# Review of minibinder variants against a bacterial nucleotidyltransferase

The target is a bacterial nucleotidyltransferase: MFIEDRPRNWKIRIQDILKCIARIQEYTSGLSLDDFQKDTLRIDAVIRNLEIIGEAASHIPIEIQQKYPDLAWFEMRGMRNIMAHEYFGVSISIIWQTIKRDLAPLAEGMNEILRQEK

The starting minibinder is: NARRVRRMLRKAIRKFRRDLVLIVALAEAVLEAIRRLEEARRRGASRGEVREKRRHVVAGLQMLGRYVEIVLRSFGRNLRIVARAAAQ

Predicted starting complex, target first:
Amino acid sequence: MFIEDRPRNWKIRIQDILKCIARIQEYTSGLSLDDFQKDTLRIDAVIRNLEIIGEAASHIPIEIQQKYPDLAWFEMRGMRNIMAHEYFGVSISIIWQTIKRDLAPLAEGMNEILRQEK
Amino acid sequence: NARRVRRMLRKAIRKFRRDLVLIVALAEAVLEAIRRLEEARRRGASRGEVREKRRHVVAGLQMLGRYVEIVLRSFGRNLRIVARAAAQ
């Protein structure tokens, strides 16, 4: 019998999301899109952290997601499916938009969940 | 106030417009992958090559469909937030 994530275990997933956001922000701090597009190693590191975010989000209980409907749960879970290497240029543009527009609000939301849920 | 709501709506529309540009770019990339698959079939390429190009087309169509869903869900969510602010 497999024991699913317990309530405290899903909070660890939120902490993982926060860590990955912080890493992505550190990796891209002070860069332009042009700088980012030329740095394959940094791109790979960002992509890996976005994949971890999506996987972690899939383990958050549906009742928690429903309590915070203004958060981008569907988008978080779907990010790995946008990261097809075969479509590199478009994938990089999508990733960059996510980094610059969506990650800070997401971190704020994750911190709010940790404050409200025990 | 109405000024804040207008600003929020404009921001949501700008994001949506940017996302639509990327949807079109992805769709055009998938069309090019389809053209390459068709060309490979015409020249009698190996079964292995045709299979790989077909996988590329399928991956692109799946990515396109998922990105469209993400964009529409994102825009809808932002509009609900704006509507809530307008009702206050």

All structures and binding outcomes here are computed predictions, not measurements.

## 1. R66→G, R73→L and R77→M

Following R66→G, R73→L and R77→M, the binder is predicted to bind far less tightly than the starting design. These arginines in its second helix contact target N81, F74 and the D70–A72 loop respectively, and binder R77 also forms a salt bridge with target E75. The variant has no reliable placement on the target. Methionine cannot keep the bridge and glycine may loosen the helix, but neither effect is isolated. The starting sequence remains the working design.

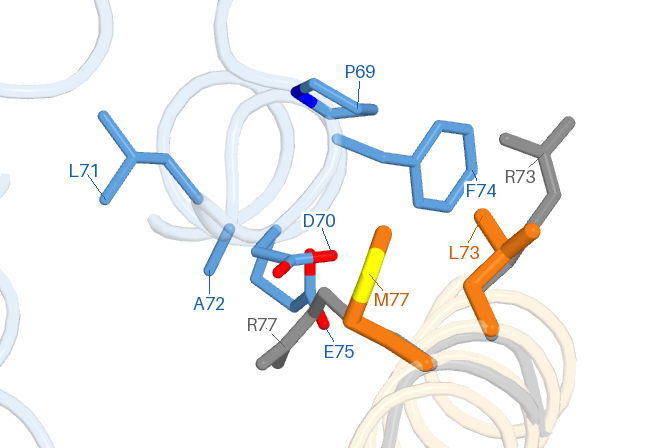
R77→M and R73→L on the earlier pose near target D70, F74 and E75, with old side chains gray, new ones orange and target residues blue. Dashes in these pictures mark polar contacts in a single prediction; the description keeps to bonds found in a majority of the models.

## 2. L26→V, G60→Q and R73→W

Introducing L26→V, G60→Q and R73→W greatly decreases predicted affinity. In the working design, L26 rests against target Y87 and V90, G60 grazes Y87, and R73 lies against target F74. A shorter side chain at 26 could leave a gap, and larger ones at 60 and 73 could crowd the interface, though the modelled complex is too uncertain to tell.

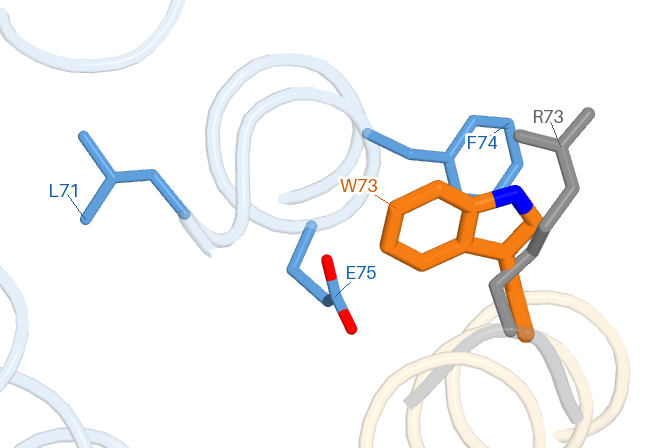
R73→W beside target L71, F74 and E75.

## 3. S74→K

Upon S74→K, the complex is expected to form far less readily. Binder S74 sits against target E75, where a lysine might seem a natural charge partner, yet no dependable binding mode emerges. The likely inference is that this spot has room only for a small side chain.

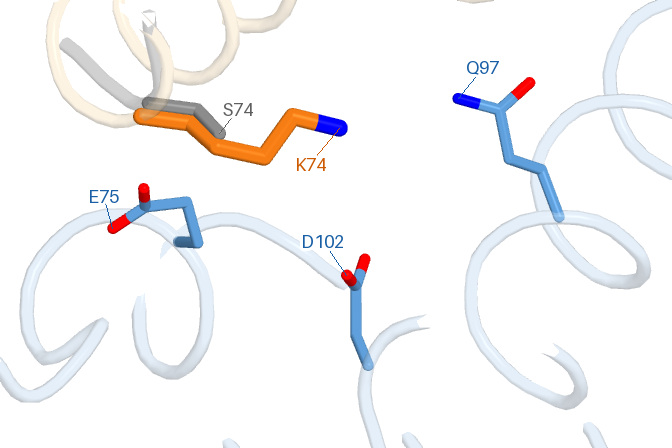
S74→K overlaid on the earlier pose, with target E75, Q97 and D102.

## 4. L22→M, R77→D and R84→K

Computed binding strength for the L22→M, R77→D and R84→K variant is far lower than for the working design. Binder L22 normally covers target S93 and I94, while R77 and R84 pair with target E75 and D70. The new contacts are unresolved. Placing aspartate beside those two acidic residues is a plausible cause, although the other substitutions may contribute.

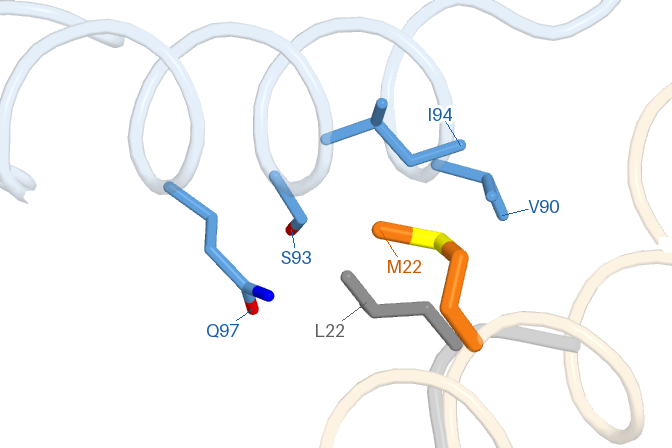
L22→M on the earlier pose, among target V90, S93, I94 and Q97.

## 5. K15→H and R84→K

If K15→H and R84→K are made, binding is predicted to be much poorer. Both alter salt bridges, from binder K15 to target D102 and from binder R84 to target D70, and the variant cannot be placed with confidence. Histidine is mostly neutral and lysine offers less reach than arginine, so either pairing could suffer.

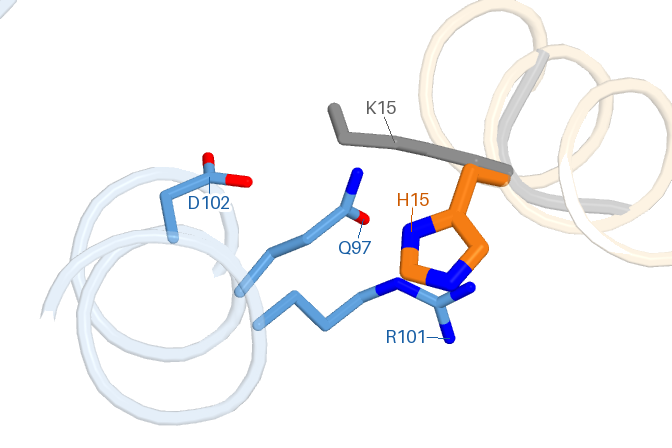
K15→H on the earlier pose, near target Q97, R101 and D102.

## 6. L22→F and G60→L

Together, L22→F and G60→L are expected to impair binding severely. Both add bulk, one facing target S93 and I94, the other where glycine only brushes target Y87. Crowding is a reasonable guess, but there is no trustworthy bound structure to locate it.

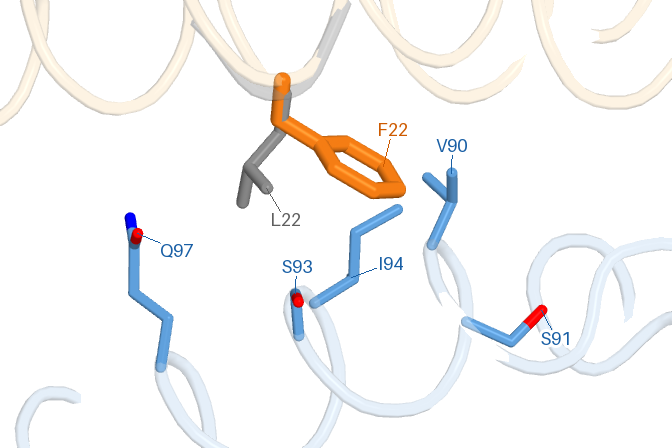
L22→F superimposed on the earlier pose, with target V90, S93 and I94.

## 7. L26→V

Following L26→V alone, the binder is predicted to hold the target far less tightly. Leucine extends from the first helix to target Y87 and V90, whereas the valine variant finds no settled position. Valine probably falls short of this hydrophobic patch, and this substitution could by itself account for the loss in variant 2.

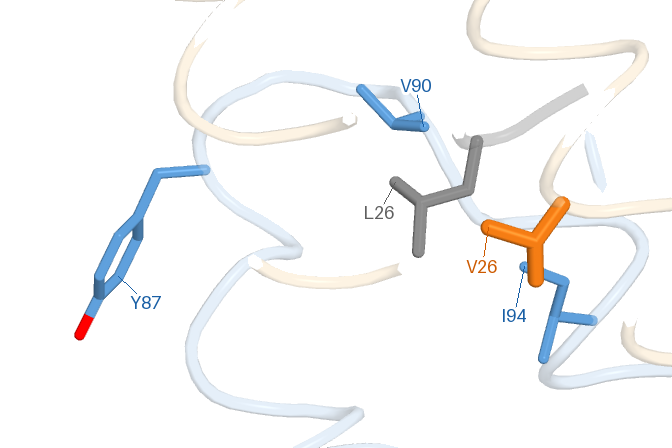
L26→V facing target Y87, V90 and I94.

## 8. K11→W, K15→D and L26→W

Introducing K11→W, K15→D and L26→W sharply lowers computed affinity. Binder K11 has no persistent target contact, but aspartate at 15 gives up the bridge to target D102, and tryptophan at 26 may be too large beside target Y87 and V90. With no reliable complex, these effects cannot be separated.

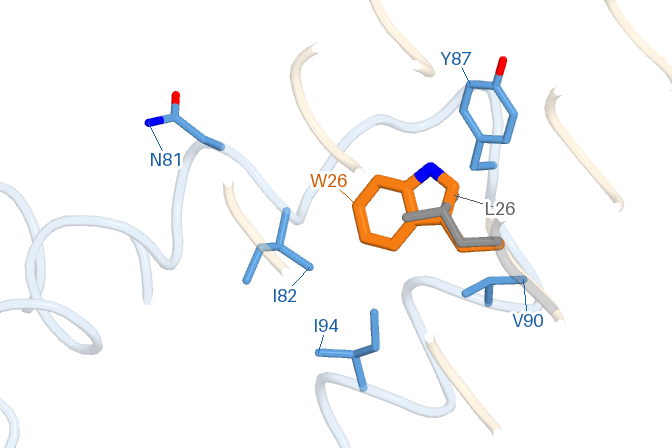
L26→W on the earlier pose, near target I82, Y87, V90 and I94.

## 9. I81→Y

Upon I81→Y, the complex is predicted to form much less readily. Binder I81 leans on target D70, between binder R77 and R84 on the same helical face. The tyrosine's contacts are uncertain, but its ring may obstruct the approach of both arginines to that loop.

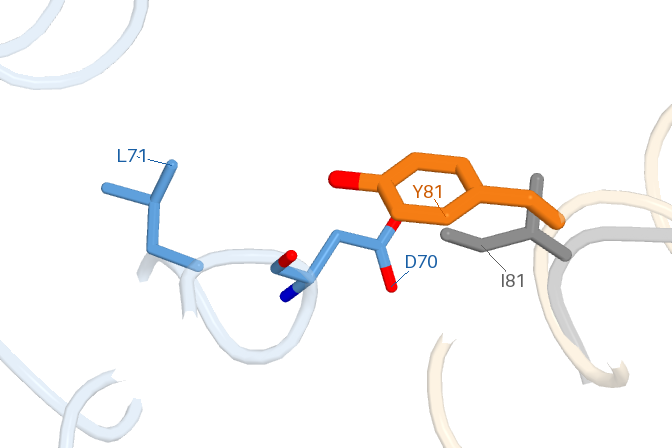
I81→Y overlaid on the earlier pose, beside target D70 and L71.

## 10. A29→V

Modelled binding strength for the A29→V variant is far below that of the working design, which is still the starting sequence. Alanine sits against target Y87; with valine, no convincing arrangement appears. A side chain that branches next to the backbone may fit poorly here, and it also favors a helix less.

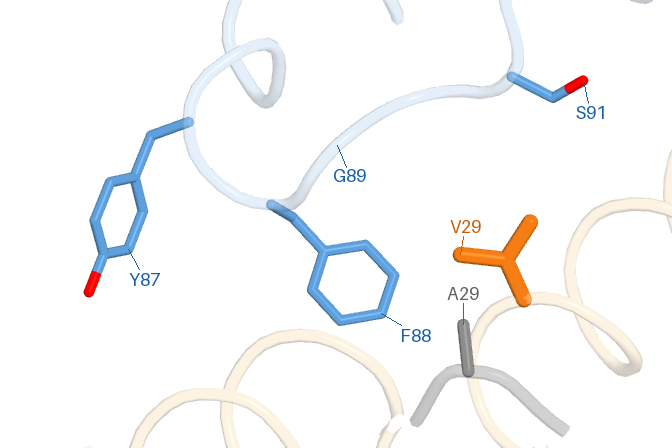
A29→V beside target Y87, F88 and G89.

## 11. R73→H

If R73→H is made, binding is predicted to be better. Histidine keeps arginine's contact with target F74, and its compact ring may suit that aromatic neighbor better. Elsewhere, binder M63 gains contact with target Y87 and binder R66 with target I82, suggesting closer seating of the second helix. H73 enters the working design.

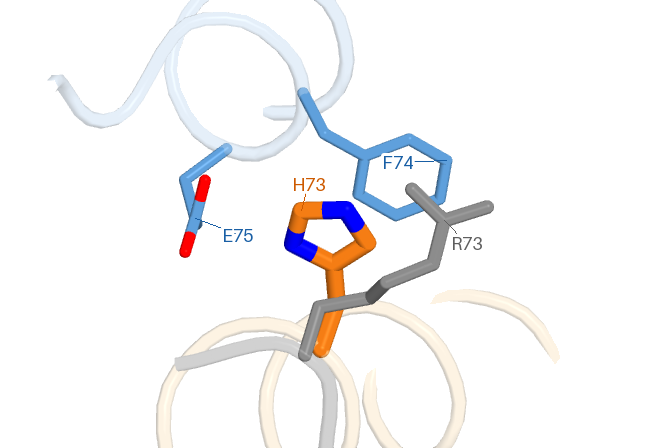
R73→H next to target F74 and E75.

## 12. A59→I and R66→A

Together, A59→I and R66→A are expected to improve binding. Alanine at 59 scarcely reaches target E86 and Y87, whereas isoleucine lies against both. At 66, arginine's hydrogen bond to target N81 and its packing with N81 and I82 give way to a glancing touch. The added hydrophobic contact may outweigh that loss, though neither substitution is tested alone. Both are carried forward.

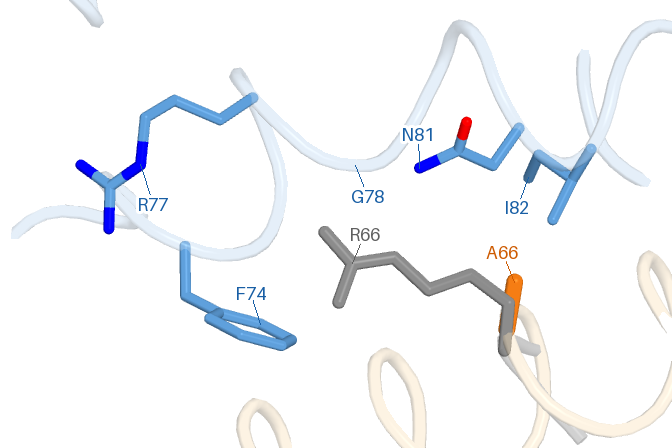
R66→A opposite target G78, N81 and I82.

## 13. V30→I

Following V30→I, the binder is predicted to bind about as tightly as the working design. Both side chains meet target Y87, and the extra carbon finds no new partner. V30 stays.

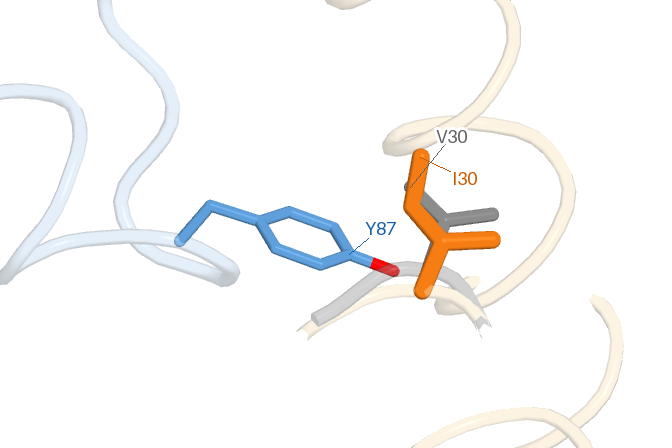
V30→I beside target Y87.

## 14. A29→E

Introducing A29→E leaves predicted affinity essentially unchanged. Glutamate trades alanine's contact with target Y87 for contacts with F88 and V90, plus hydrogen bonds to the G89 and V90 backbone. The cost of stripping water from its charge may cancel those gains. Size alone thus seems not to explain the valine result, although the surrounding design has since changed. A29 stays.

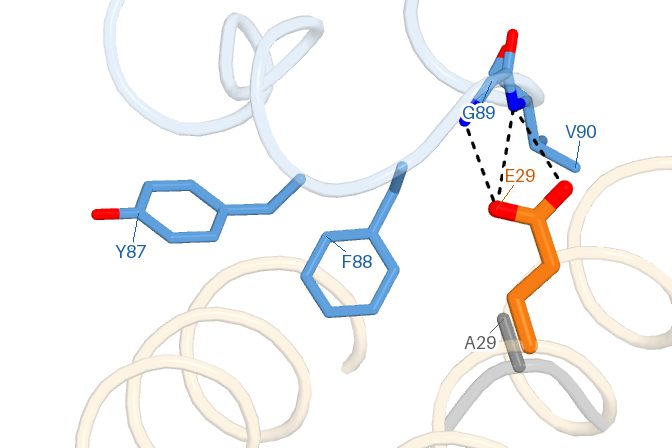
A29→E alongside target Y87, F88, G89 and V90.

## 15. K15→E, H56→R and I70→M

Computed binding strength for the K15→E, H56→R and I70→M variant is higher than for the working design. In that design, K15 now lies against the similarly charged target R101. Glutamate keeps the contact, removes the like-charge pairing and adds a backbone hydrogen bond, while binder R18 also ceases to sit close to R101.

Binder R56 retains histidine's contact with target E86 and its backbone hydrogen bond to Y87, adding a hydrogen bond to the E86 backbone and packing against Y87. Binder M70 still covers target E75 and G78 but reaches M79 instead of I82. Better charge matching and longer reach may both help, in unknown shares. All three substitutions join the working design.

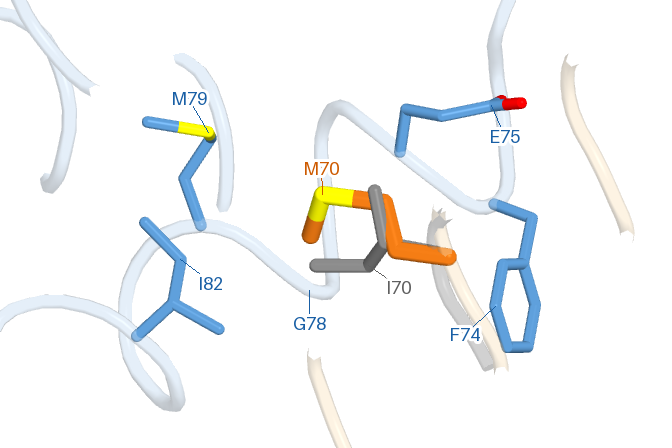
I70→M among target E75, G78, M79 and I82.

## 16. R18→P and R77→T

Upon R18→P and R77→T, the complex is expected to form far less readily. Binder R18 only skims target Q97, but proline is liable to disrupt the first helix. Binder R77 lies along target D70–A72, hydrogen-bonds to the D70 backbone and pairs with E75, a span threonine is unlikely to cover. Either change could explain why no dependable complex is found.

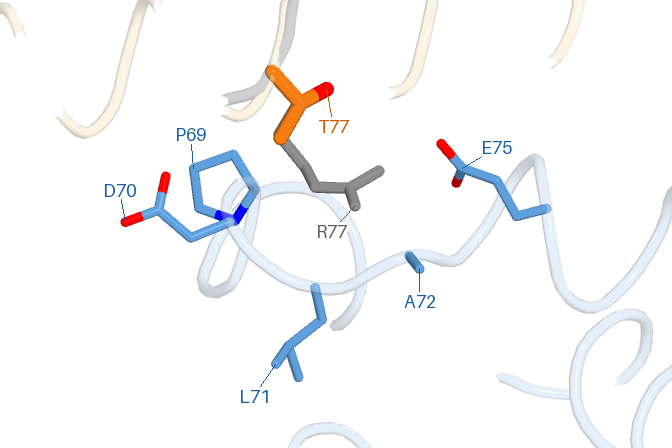
R77→T on the earlier pose, with target D70, L71, A72 and E75.

## 17. L22→V and R84→N

If L22→V and R84→N are made, predicted binding is poorer. Valine keeps target I94 but loses S93, and asparagine gives up the salt bridge to target D70 without a lasting replacement. Binder E15 also loses its backbone hydrogen bond to target R101. A new contact between binder M63 and target V90 apparently fails to compensate, and neither substitution is kept.

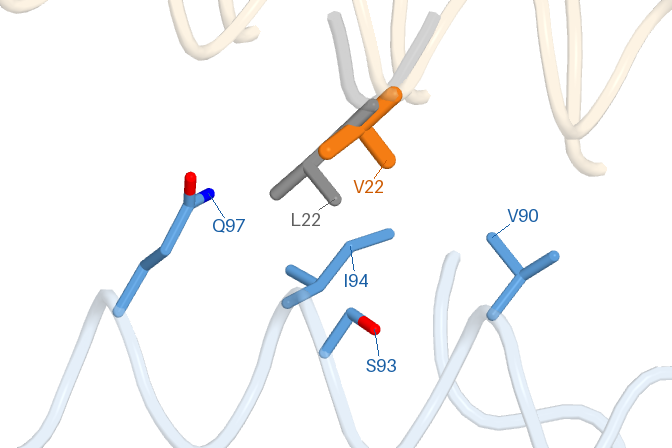
L22→V facing target V90, S93, I94 and Q97.

## 18. R56→K and Y67→L

Together, R56→K and Y67→L are predicted to impair binding. Lysine still touches target Y87 but loses the E86 contact and the hydrogen bonds to both residues. Leucine preserves tyrosine's contacts with target I82 and I94. This points toward position 56, though the smaller side chain at 67 may also matter. Neither is adopted.

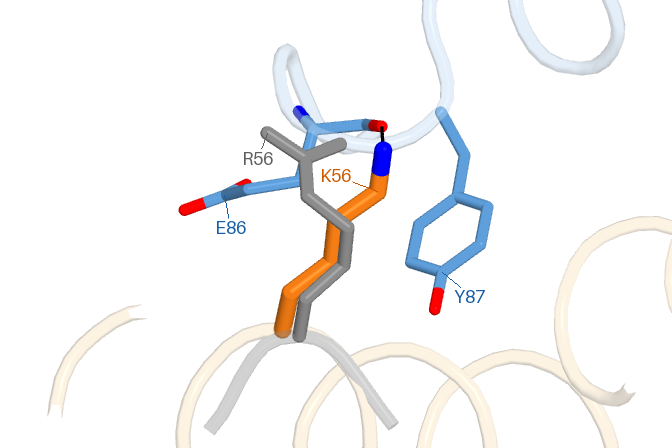
R56→K beside target E86 and Y87.

## 19. M63→H

Following M63→H, the binder is expected to bind less tightly. Methionine nestles among target I82, Y87 and S91, whereas histidine instead touches A84 and hydrogen-bonds to the N81 backbone. Binder I59 also loses target Y87. The polar bond seems a poor exchange for flexible hydrophobic packing, so M63 stays.

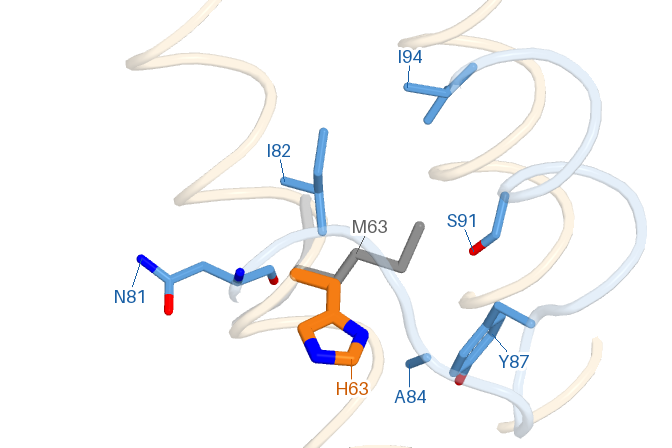
M63→H among target N81, I82, A84, Y87 and S91.

## What the predictions favor

The best design carries K15→E, H56→R, A59→I, R66→A, I70→M and R73→H. It is predicted to bind far better than the start, with a confidently modelled interface.

Its sequence is: NARRVRRMLRKAIREFRRDLVLIVALAEAVLEAIRRLEEARRRGASRGEVREKRRRVVIGLQMLGAYVEMVLHSFGRNLRIVARAAAQ

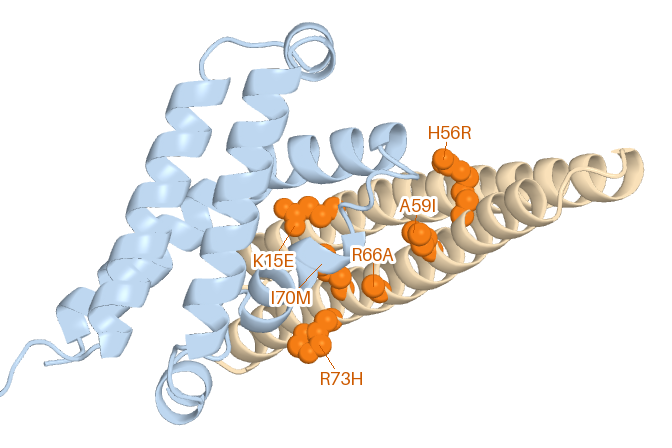
The final complex, with the target pale blue, the binder pale orange and side chains that differ from the start as orange spheres.

The predictions favor a closely fitted hydrophobic surface around target Y87, supplied by binder L26, A29, V30, I59 and M63, with arginine at 56 hydrogen-bonding to the adjoining backbone. Binder L22 and Y67 extend that surface over target I94. Isoleucine at 30 and glutamate at 29 are tolerated without gain.

The target's acidic D70 and E75 appear best served by long, positive side chains, binder R77 and R84, with isoleucine at 81 and a small residue at 74. Histidine at 73 suits target F74, and methionine at 70 fits over target G78 and M79. Target R101 is met by acidic binder residues, E15 and D19, the latter forming a salt bridge with it and a hydrogen bond to target Q97. Position 66 can be alanine, at least alongside I59.

Single substitutions argue against valine at 26 or 29, histidine at 63, lysine at 74 and tyrosine at 81. Combined variants suggest, less firmly, avoiding bulk at 60, proline in the first helix, and replacement of binder L22, R56, R77 or R84.